Nanobody design against a Caldalkalibacillus HesB/YadR/YfhF-family protein

Target sequence: MILHVQLEERAKNWLVSKGKMLTVQLLKARGCCGGGPMELTTRLGEPDDPQRFKEIQVDDLRIFVPYHIEQFLKEDELQLKLWGLGPFKSIVVANRVDLF

Starting nanobody, numbered sequentially like the target rather than by an antibody scheme: QVQLVESGGGLVQAGGSLRLSCAASRSDFTFLSMGWYRQAPGKQRELVADIFIGGTTLYADSVKGRFTIARDNAKNTAYLQMNSLKPEDTAVYYCNALDLENPQKSLWGQGTQVTVSS

All structures and binding outcomes here are computed predictions, not measurements.

Trial 1. The binder takes two CDR1 mutations, D28T and S33T. D28 has no stable contact with the target, while S33 hydrogen-bonds to target R52. From what the model says, the pair likely enhances binding, and it becomes the parent, the best design so far and the base for further mutations. T28 stays clear of the target and T33 only grazes target H68. Binder Y37 loses its hydrogen bond to target R52, binder D50 its salt bridge to the same arginine, and binder S106 its hydrogen bond to target D49. These changes do not explain the gain.

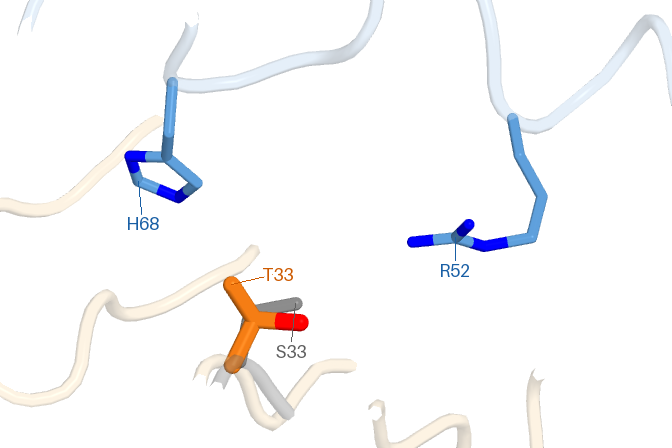
S33T beside target R52 and H68, with the old side chain in gray, the new one in orange and target residues in blue. In every panel, a dashed line is a polar contact in that particular model; the discussion ignores those that don't recur across predictions.

Trial 2. F52L in CDR2 comes with Q104T in CDR3. F52 lies against target H68, Q71, F72 and F100, and Q104 against target L27. This variant is predicted to bind worse, so the parent stays. L52 reaches only H68 and Q71, T104 hardly meets the target, and binder L32 comes off target F72. Reduced cover of the target's phenylalanines may be the cost, though neither mutation is isolated.

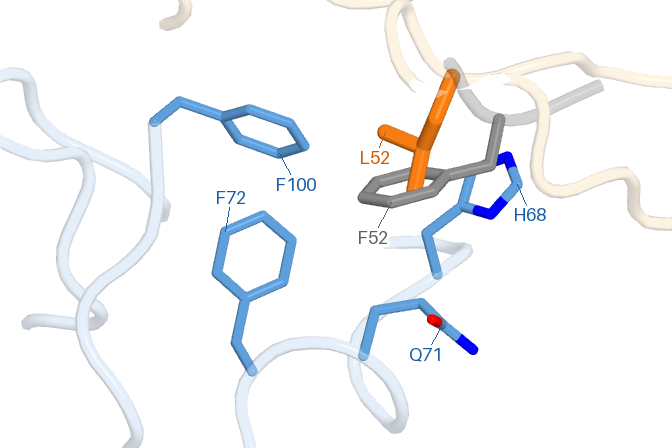
F52L with target H68, Q71, F72 and F100.

Trial 3. L98I and L100I replace two CDR3 leucines with their isomer. L98 brushes target R52, and L100 rests on target M38 and F100. The predicted binding outlook is neutral, and the parent is kept. Both isoleucines repeat the leucines' contacts, and binder Q104 adds a backbone hydrogen bond with target R52. These sites seem to tolerate a change in branching when size and hydrophobicity are preserved.

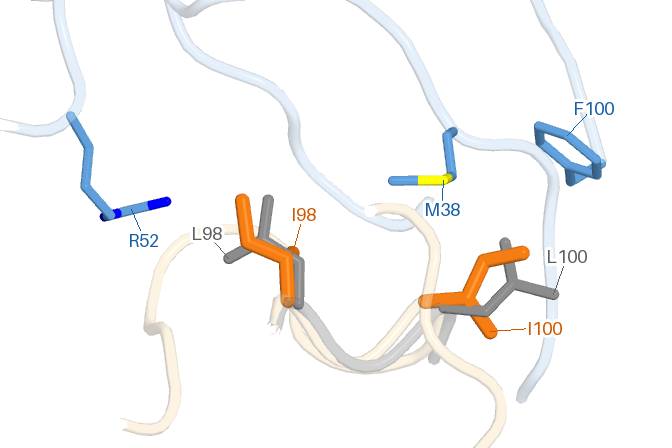
L100I and L98I near target M38, R52 and F100.

Trial 4. T56S and L58V shorten two CDR2 side chains. T56 hydrogen-bonds to target Q71, and L58 sits on target Y67 and H68. The pair is a predicted improvement and becomes the parent. S56 only skims target H68, E70 and Q71, while V58 keeps both of the leucine's partners. Smaller side chains may let this edge of the binder settle more comfortably, although no added contact accounts for the gain.

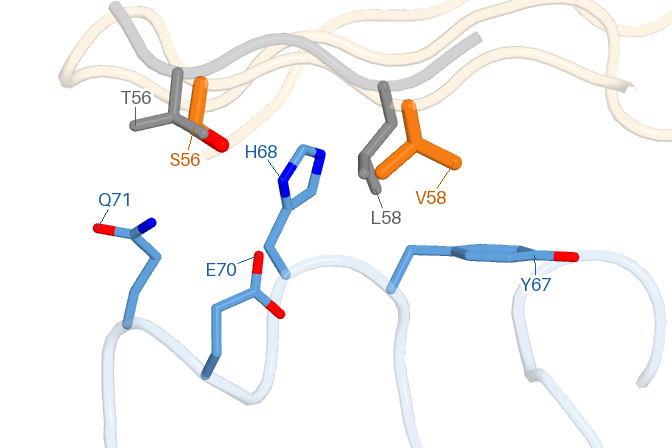
L58V and T56S facing target Y67, H68, E70 and Q71.

Trial 5. V58S alters the residue resting on target Y67 and H68, and E101Q alters the CDR3 residue that forms a salt bridge with target K28. By the model's account, the pair likely diminishes binding sharply, and it is dropped. The variant cannot be placed on the target with confidence, so there are no new contacts to read. Serine gives up nonpolar surface against two rings and glutamine gives up the charge that pairs with lysine; either loss could be responsible.

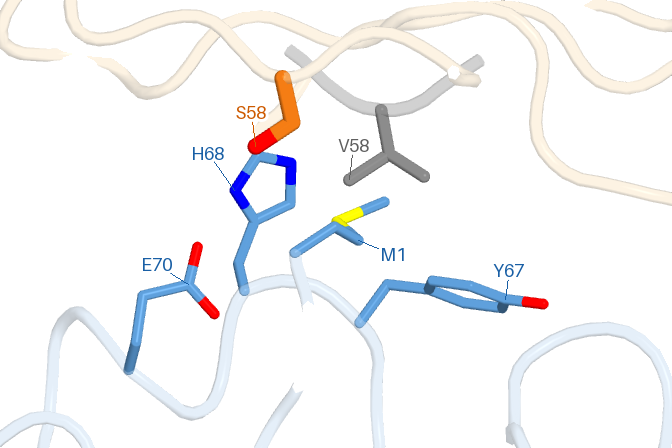
V58S near target Y67, H68 and E70.

Trial 6. T33Y and S56H put rings at two lightly engaged positions. T33 grazes target H68, and S56 skims target H68, E70 and Q71. For this variant, the modelled interface binds worse, and the parent stands. Y33 presses against target R52, Y67 and H68 and hydrogen-bonds to the Y67 backbone, while H56 lies on Q71. The added contacts bring no benefit, perhaps because the rings crowd a surface better suited to small residues.

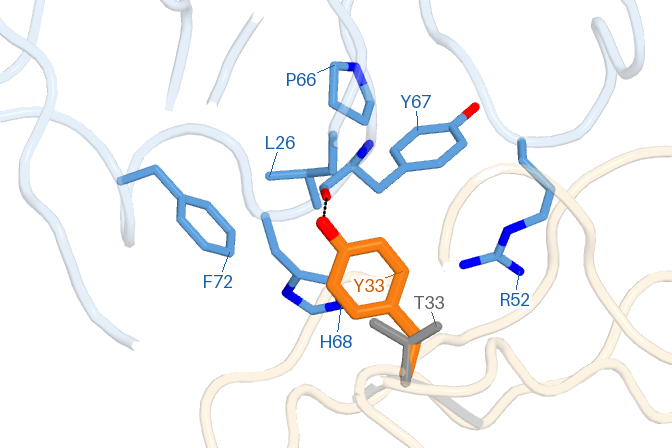
T33Y among target R52, P66, Y67 and H68.

Trial 7. F52L is now paired with S56F. F52 covers target H68, Q71, F72 and F100, while S56 makes only glancing contacts around target Q71. The computed outlook for binding is negative, and neither mutation is kept. F56 leans on Q71, but L52 and binder L32 both lack contact with target F72, and binder L100 leaves target F100. As in trial 2, thinner packing on the phenylalanines is a plausible cause, and a ring at binder position 56 again appears in a weaker prediction.

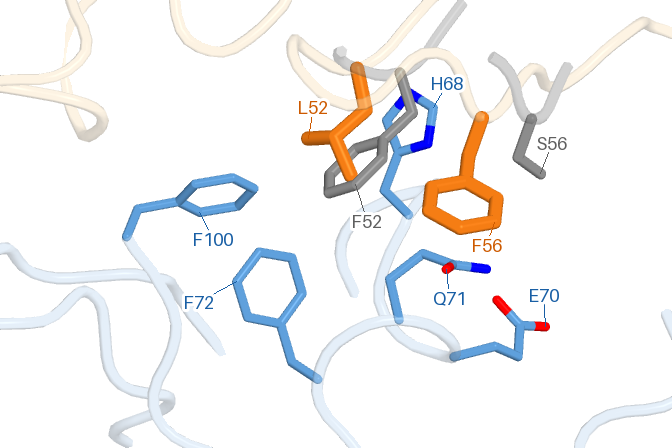
F52L and S56F with target H68, Q71, F72 and F100.

Trial 8. T33V, F52M and T57E arrive together. Both threonines lightly touch target H68, and F52 spans target H68, Q71, F72 and F100. The combination is a large predicted setback and is discarded. V33 sits more firmly on H68, M52 keeps the phenylalanine's partners, and E57 has no lasting contact. The contacts offer little explanation. The lost hydroxyls, the flexibility of methionine and the new charge are all candidates.

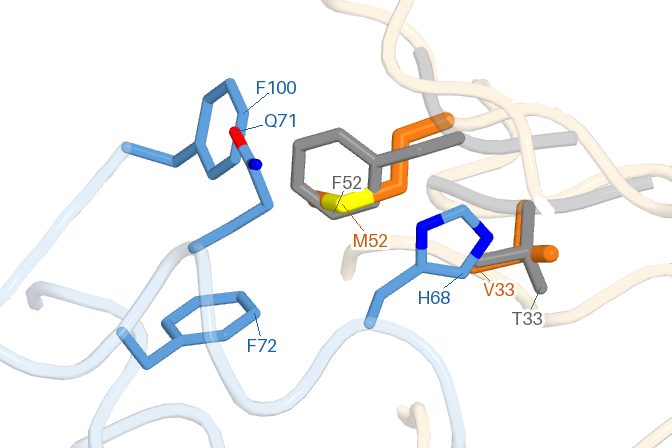
F52M and T33V against target H68, Q71, F72 and F100.

Trial 9. I51H changes a CDR2 residue that scarcely reaches target H68, and L100D changes the leucine on target M38 and F100. The model suggests that these mutations greatly diminish binding, so the parent remains. H51 is equally peripheral, and D100 only brushes target K28 and M38. Binder L32 loses target F72, and binder F52 and I53 lose target F100. A carboxylate probably suits this nonpolar patch poorly, though histidine could also disturb the base of CDR2.

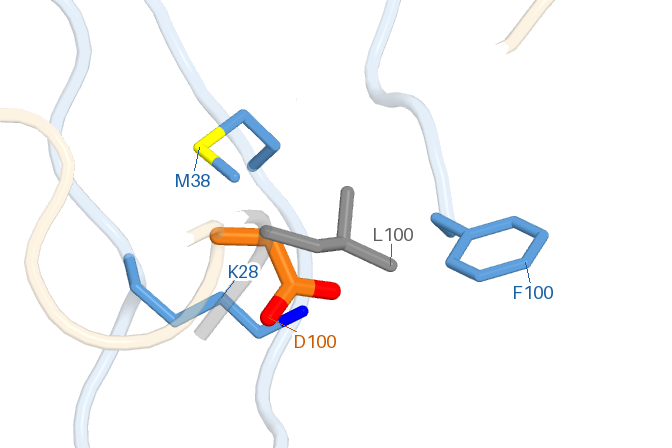
L100D near target K28, M38 and F100.

Trial 10. L32V shortens the CDR1 leucine lying on target F72 and F100. D50N neutralizes the CDR2 aspartate that hydrogen-bonds to target H68. This variant is expected to bind far worse and is set aside. No reliable placement on the target emerges. Valine may be too short to reach the aromatic rings, and asparagine, although able to hydrogen-bond, lacks a charge that may matter near target H68 and R52.

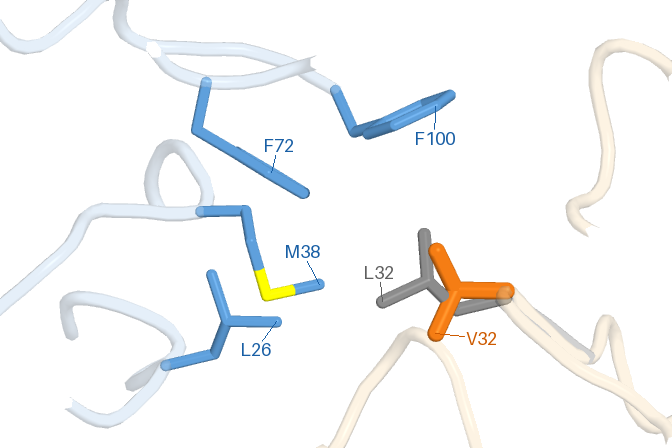
L32V, with the variant laid onto the parent's pose, near target L26, M38, F72 and F100.

Trial 11. L100Y and Q104S both fall in CDR3, where L100 contacts target M38 and F100 and Q104 contacts target L27. The predicted outlook is negative, leaving the parent unchanged. Y100 lies against target K28, M38 and F100 and hydrogen-bonds to the F100 backbone, while S104 just reaches target L26. Binder L32, F52 and I53 all lose target F100. The tyrosine seems to gain its contacts at their expense, though the missing L27 contact may also count.

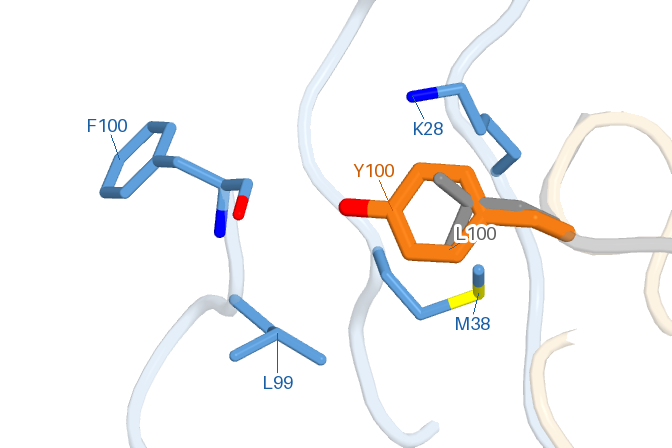
L100Y with target K28, M38, L99 and F100.

Trial 12. The mutations are D50S, L98V and S106I. D50 hydrogen-bonds to target H68, L98 grazes target R52, and S106 rests on R52 while hydrogen-bonding to target D49. Together they are a major setback in the prediction and are not retained. The model finds no convincing arrangement of the complex. Removing a carboxylate and a hydroxyl from this polar region could leave the target's polar groups without partners.

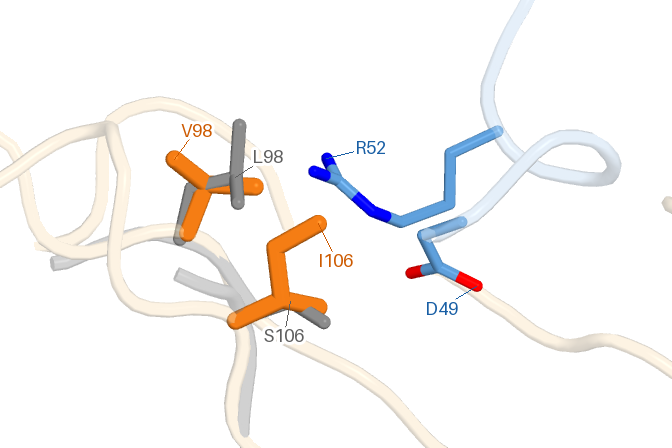
S106I and L98V, with the variant laid onto the parent's pose, beside target D49 and R52.

Trial 13. F52L returns with G54N in CDR2 and P103T in CDR3. F52 covers target H68, Q71, F72 and F100, G54 has no consistent contact, and P103 lies along target L26, L27, K28 and M38. From what the model says, the trio likely enhances binding, and it becomes the parent. This time L52 keeps all of the phenylalanine's partners. N54 hydrogen-bonds to target Q71 and rests on target F100, and binder S56 settles against Q71. T103 keeps M38 and hydrogen-bonds to the backbone of target L26, a strand residue. The new polar contacts plausibly outweigh binder L32 leaving target F72 and binder L100 leaving target F100. Given trials 2 and 7, leucine at binder position 52 appears to depend on its context.

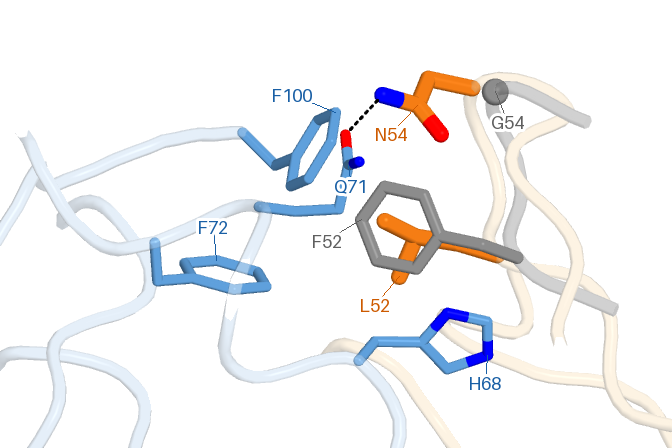
F52L and G54N with target H68, Q71, F72 and F100.

Trial 14. D50G and L98D remove one aspartate and introduce another. In this parent, D50 only brushes target H68, and L98 only brushes target R52. For this variant, the predicted interface binds far worse, and the parent is retained. The complex has no trustworthy pose, so there is no evidence that D98 pairs with the arginine. Every replacement of D50 so far has ended this way, which suggests a role beyond its light contact, although it is never mutated alone.

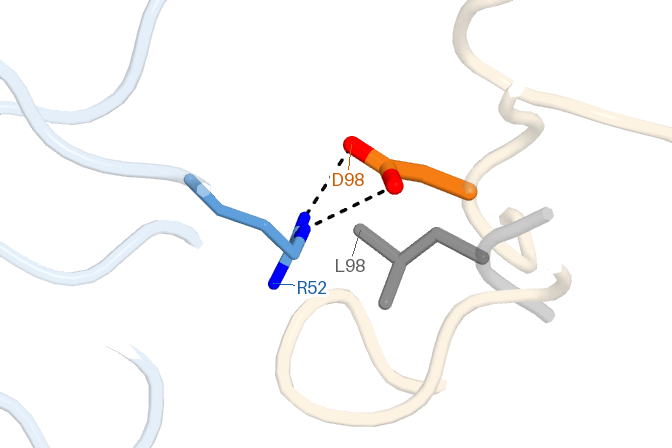
L98D beside target R52.

Trial 15. V58L and T103P restore two starting residues. V58 sits on target Y67 and H68, while T103 touches target M38 and hydrogen-bonds to the backbone of target L26. The modelled binding outlook is strongly negative, and the reversions are rejected. L58 holds only Y67. P103 lies on L26, L27 and M38 but cannot donate a hydrogen bond. Binder L52 loses target F72 and F100, and binder Y37 loses target R52. Binder N96 and L98 gain contacts with R52, and binder S106 with target D49, but these apparently do not compensate.

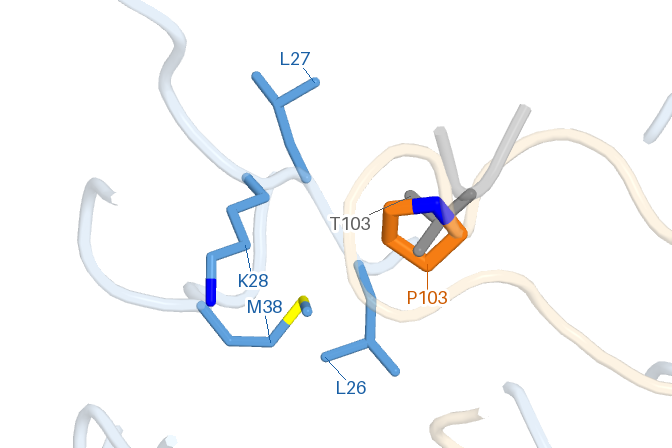
T103P along target L26, L27, K28 and M38.

Trial 16. L32I, I51N and V58F are combined. L32 now rests on target M38 and F100, I51 grazes target H68, and V58 contacts target Y67 and H68. The set is likely a severe setback for predicted binding, so the parent stays. Its position on the target is too uncertain to interpret. Phenylalanine may be too bulky for the valine's site, and asparagine may weaken the base of CDR2, since binder position 51 usually faces a nanobody's core.

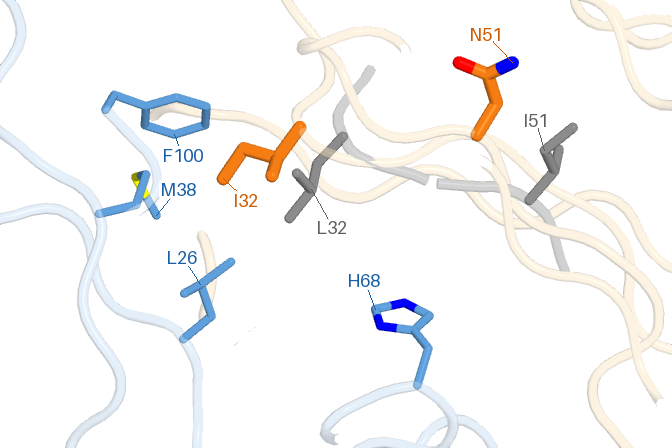
L32I and I51N near target L26, M38, H68 and F100.

Trial 17. V58L is paired with L98Y. V58 lies on target Y67 and H68, and L98 lightly touches target R52. According to the model, the pair likely diminishes binding substantially, and it is not carried forward. Y98 lies against R52 and hydrogen-bonds to the target L26 backbone, while binder T103 loses its own bond there. Binder L52 and S56 come off target F100 and Q71, respectively. L58 again misses H68, although it reached that residue in the starting design. Tyrosine may simply displace an existing bond, and leucine may fit this parent less well than valine.

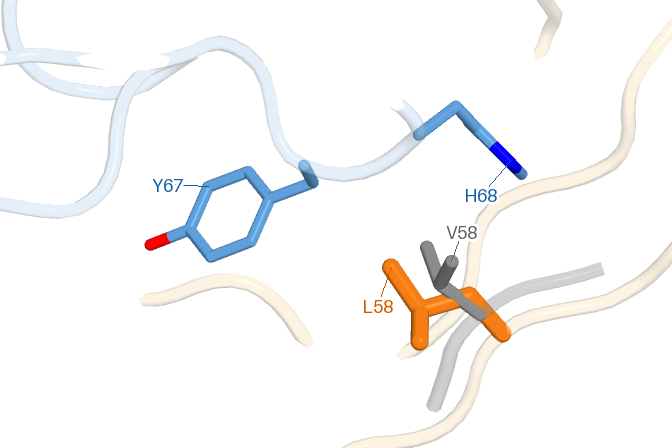
V58L against target Y67 and H68.

Trial 18. I51P changes the residue that skims target H68, and S106T adds a methyl group to a serine that now rests on and hydrogen-bonds to target R52. The variant is predicted to bind far worse, and the parent is kept. No dependable binding geometry is found. Proline could distort the strand leading into CDR2, or threonine could crowd the arginine.

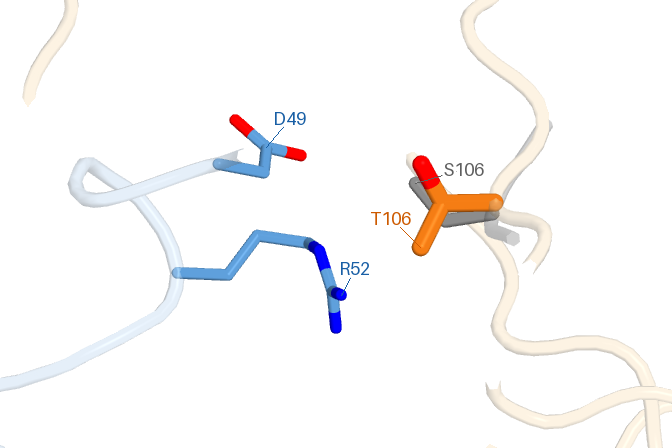
S106T, with the variant laid onto the parent's pose, beside target D49 and R52.

The best design overall comes from trial 13 and carries D28T, S33T, F52L, G54N, T56S, L58V and P103T. It is predicted to bind far better than the start, with moderate confidence in the modelled interface.

Final sequence: QVQLVESGGGLVQAGGSLRLSCAASRSTFTFLTMGWYRQAPGKQRELVADILINGSTVYADSVKGRFTIARDNAKNTAYLQMNSLKPEDTAVYYCNALDLENTQKSLWGQGTQVTVSS

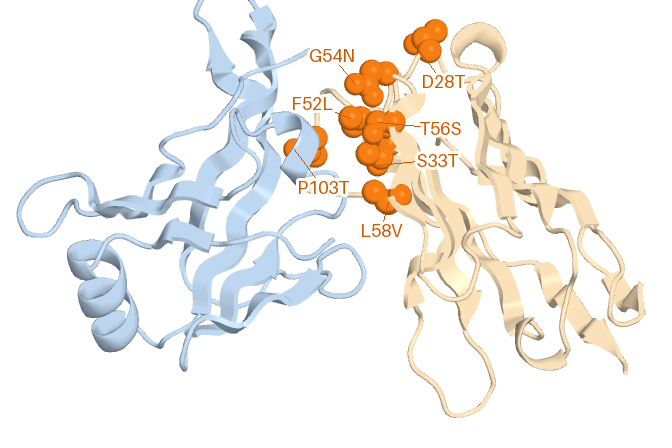
The final complex, with the target in pale blue, the binder in pale orange and side chains that differ from the start as orange spheres.

Because every trial combines mutations, the preferences of individual positions are inferences. The predictions favor medium-sized nonpolar side chains over the target's M38, F72 and F100, supplied by binder L32, L52, I53 and L100. Isoleucine is tolerated at binder positions 98 and 100, and L52 is favored only in the company of N54 and T103. Target Y67 and H68 are best met by a compact V58, with framework L47 also on Y67.

Around this packing, the predictions favor modest polar side chains: binder N54 and S56 hydrogen-bonding to target Q71, T103 to the target L26 backbone, and S106 to target R52. Binder E101 supplies the charge for target K28, and Q104 rests on target L27. Framework Y37 and W108 flank target R52, with W108 also on target Q51.

The predictions argue against replacing binder D50 or I51, however slight their contacts look, and against aspartate or tyrosine at binder positions 98 and 100. Rings at binder positions 33, 56 and 58 also appear only in disfavored variants. A larger side chain's extra contacts deserve particular caution when its neighbors lose their hold on target F72, F100 or the L26 backbone.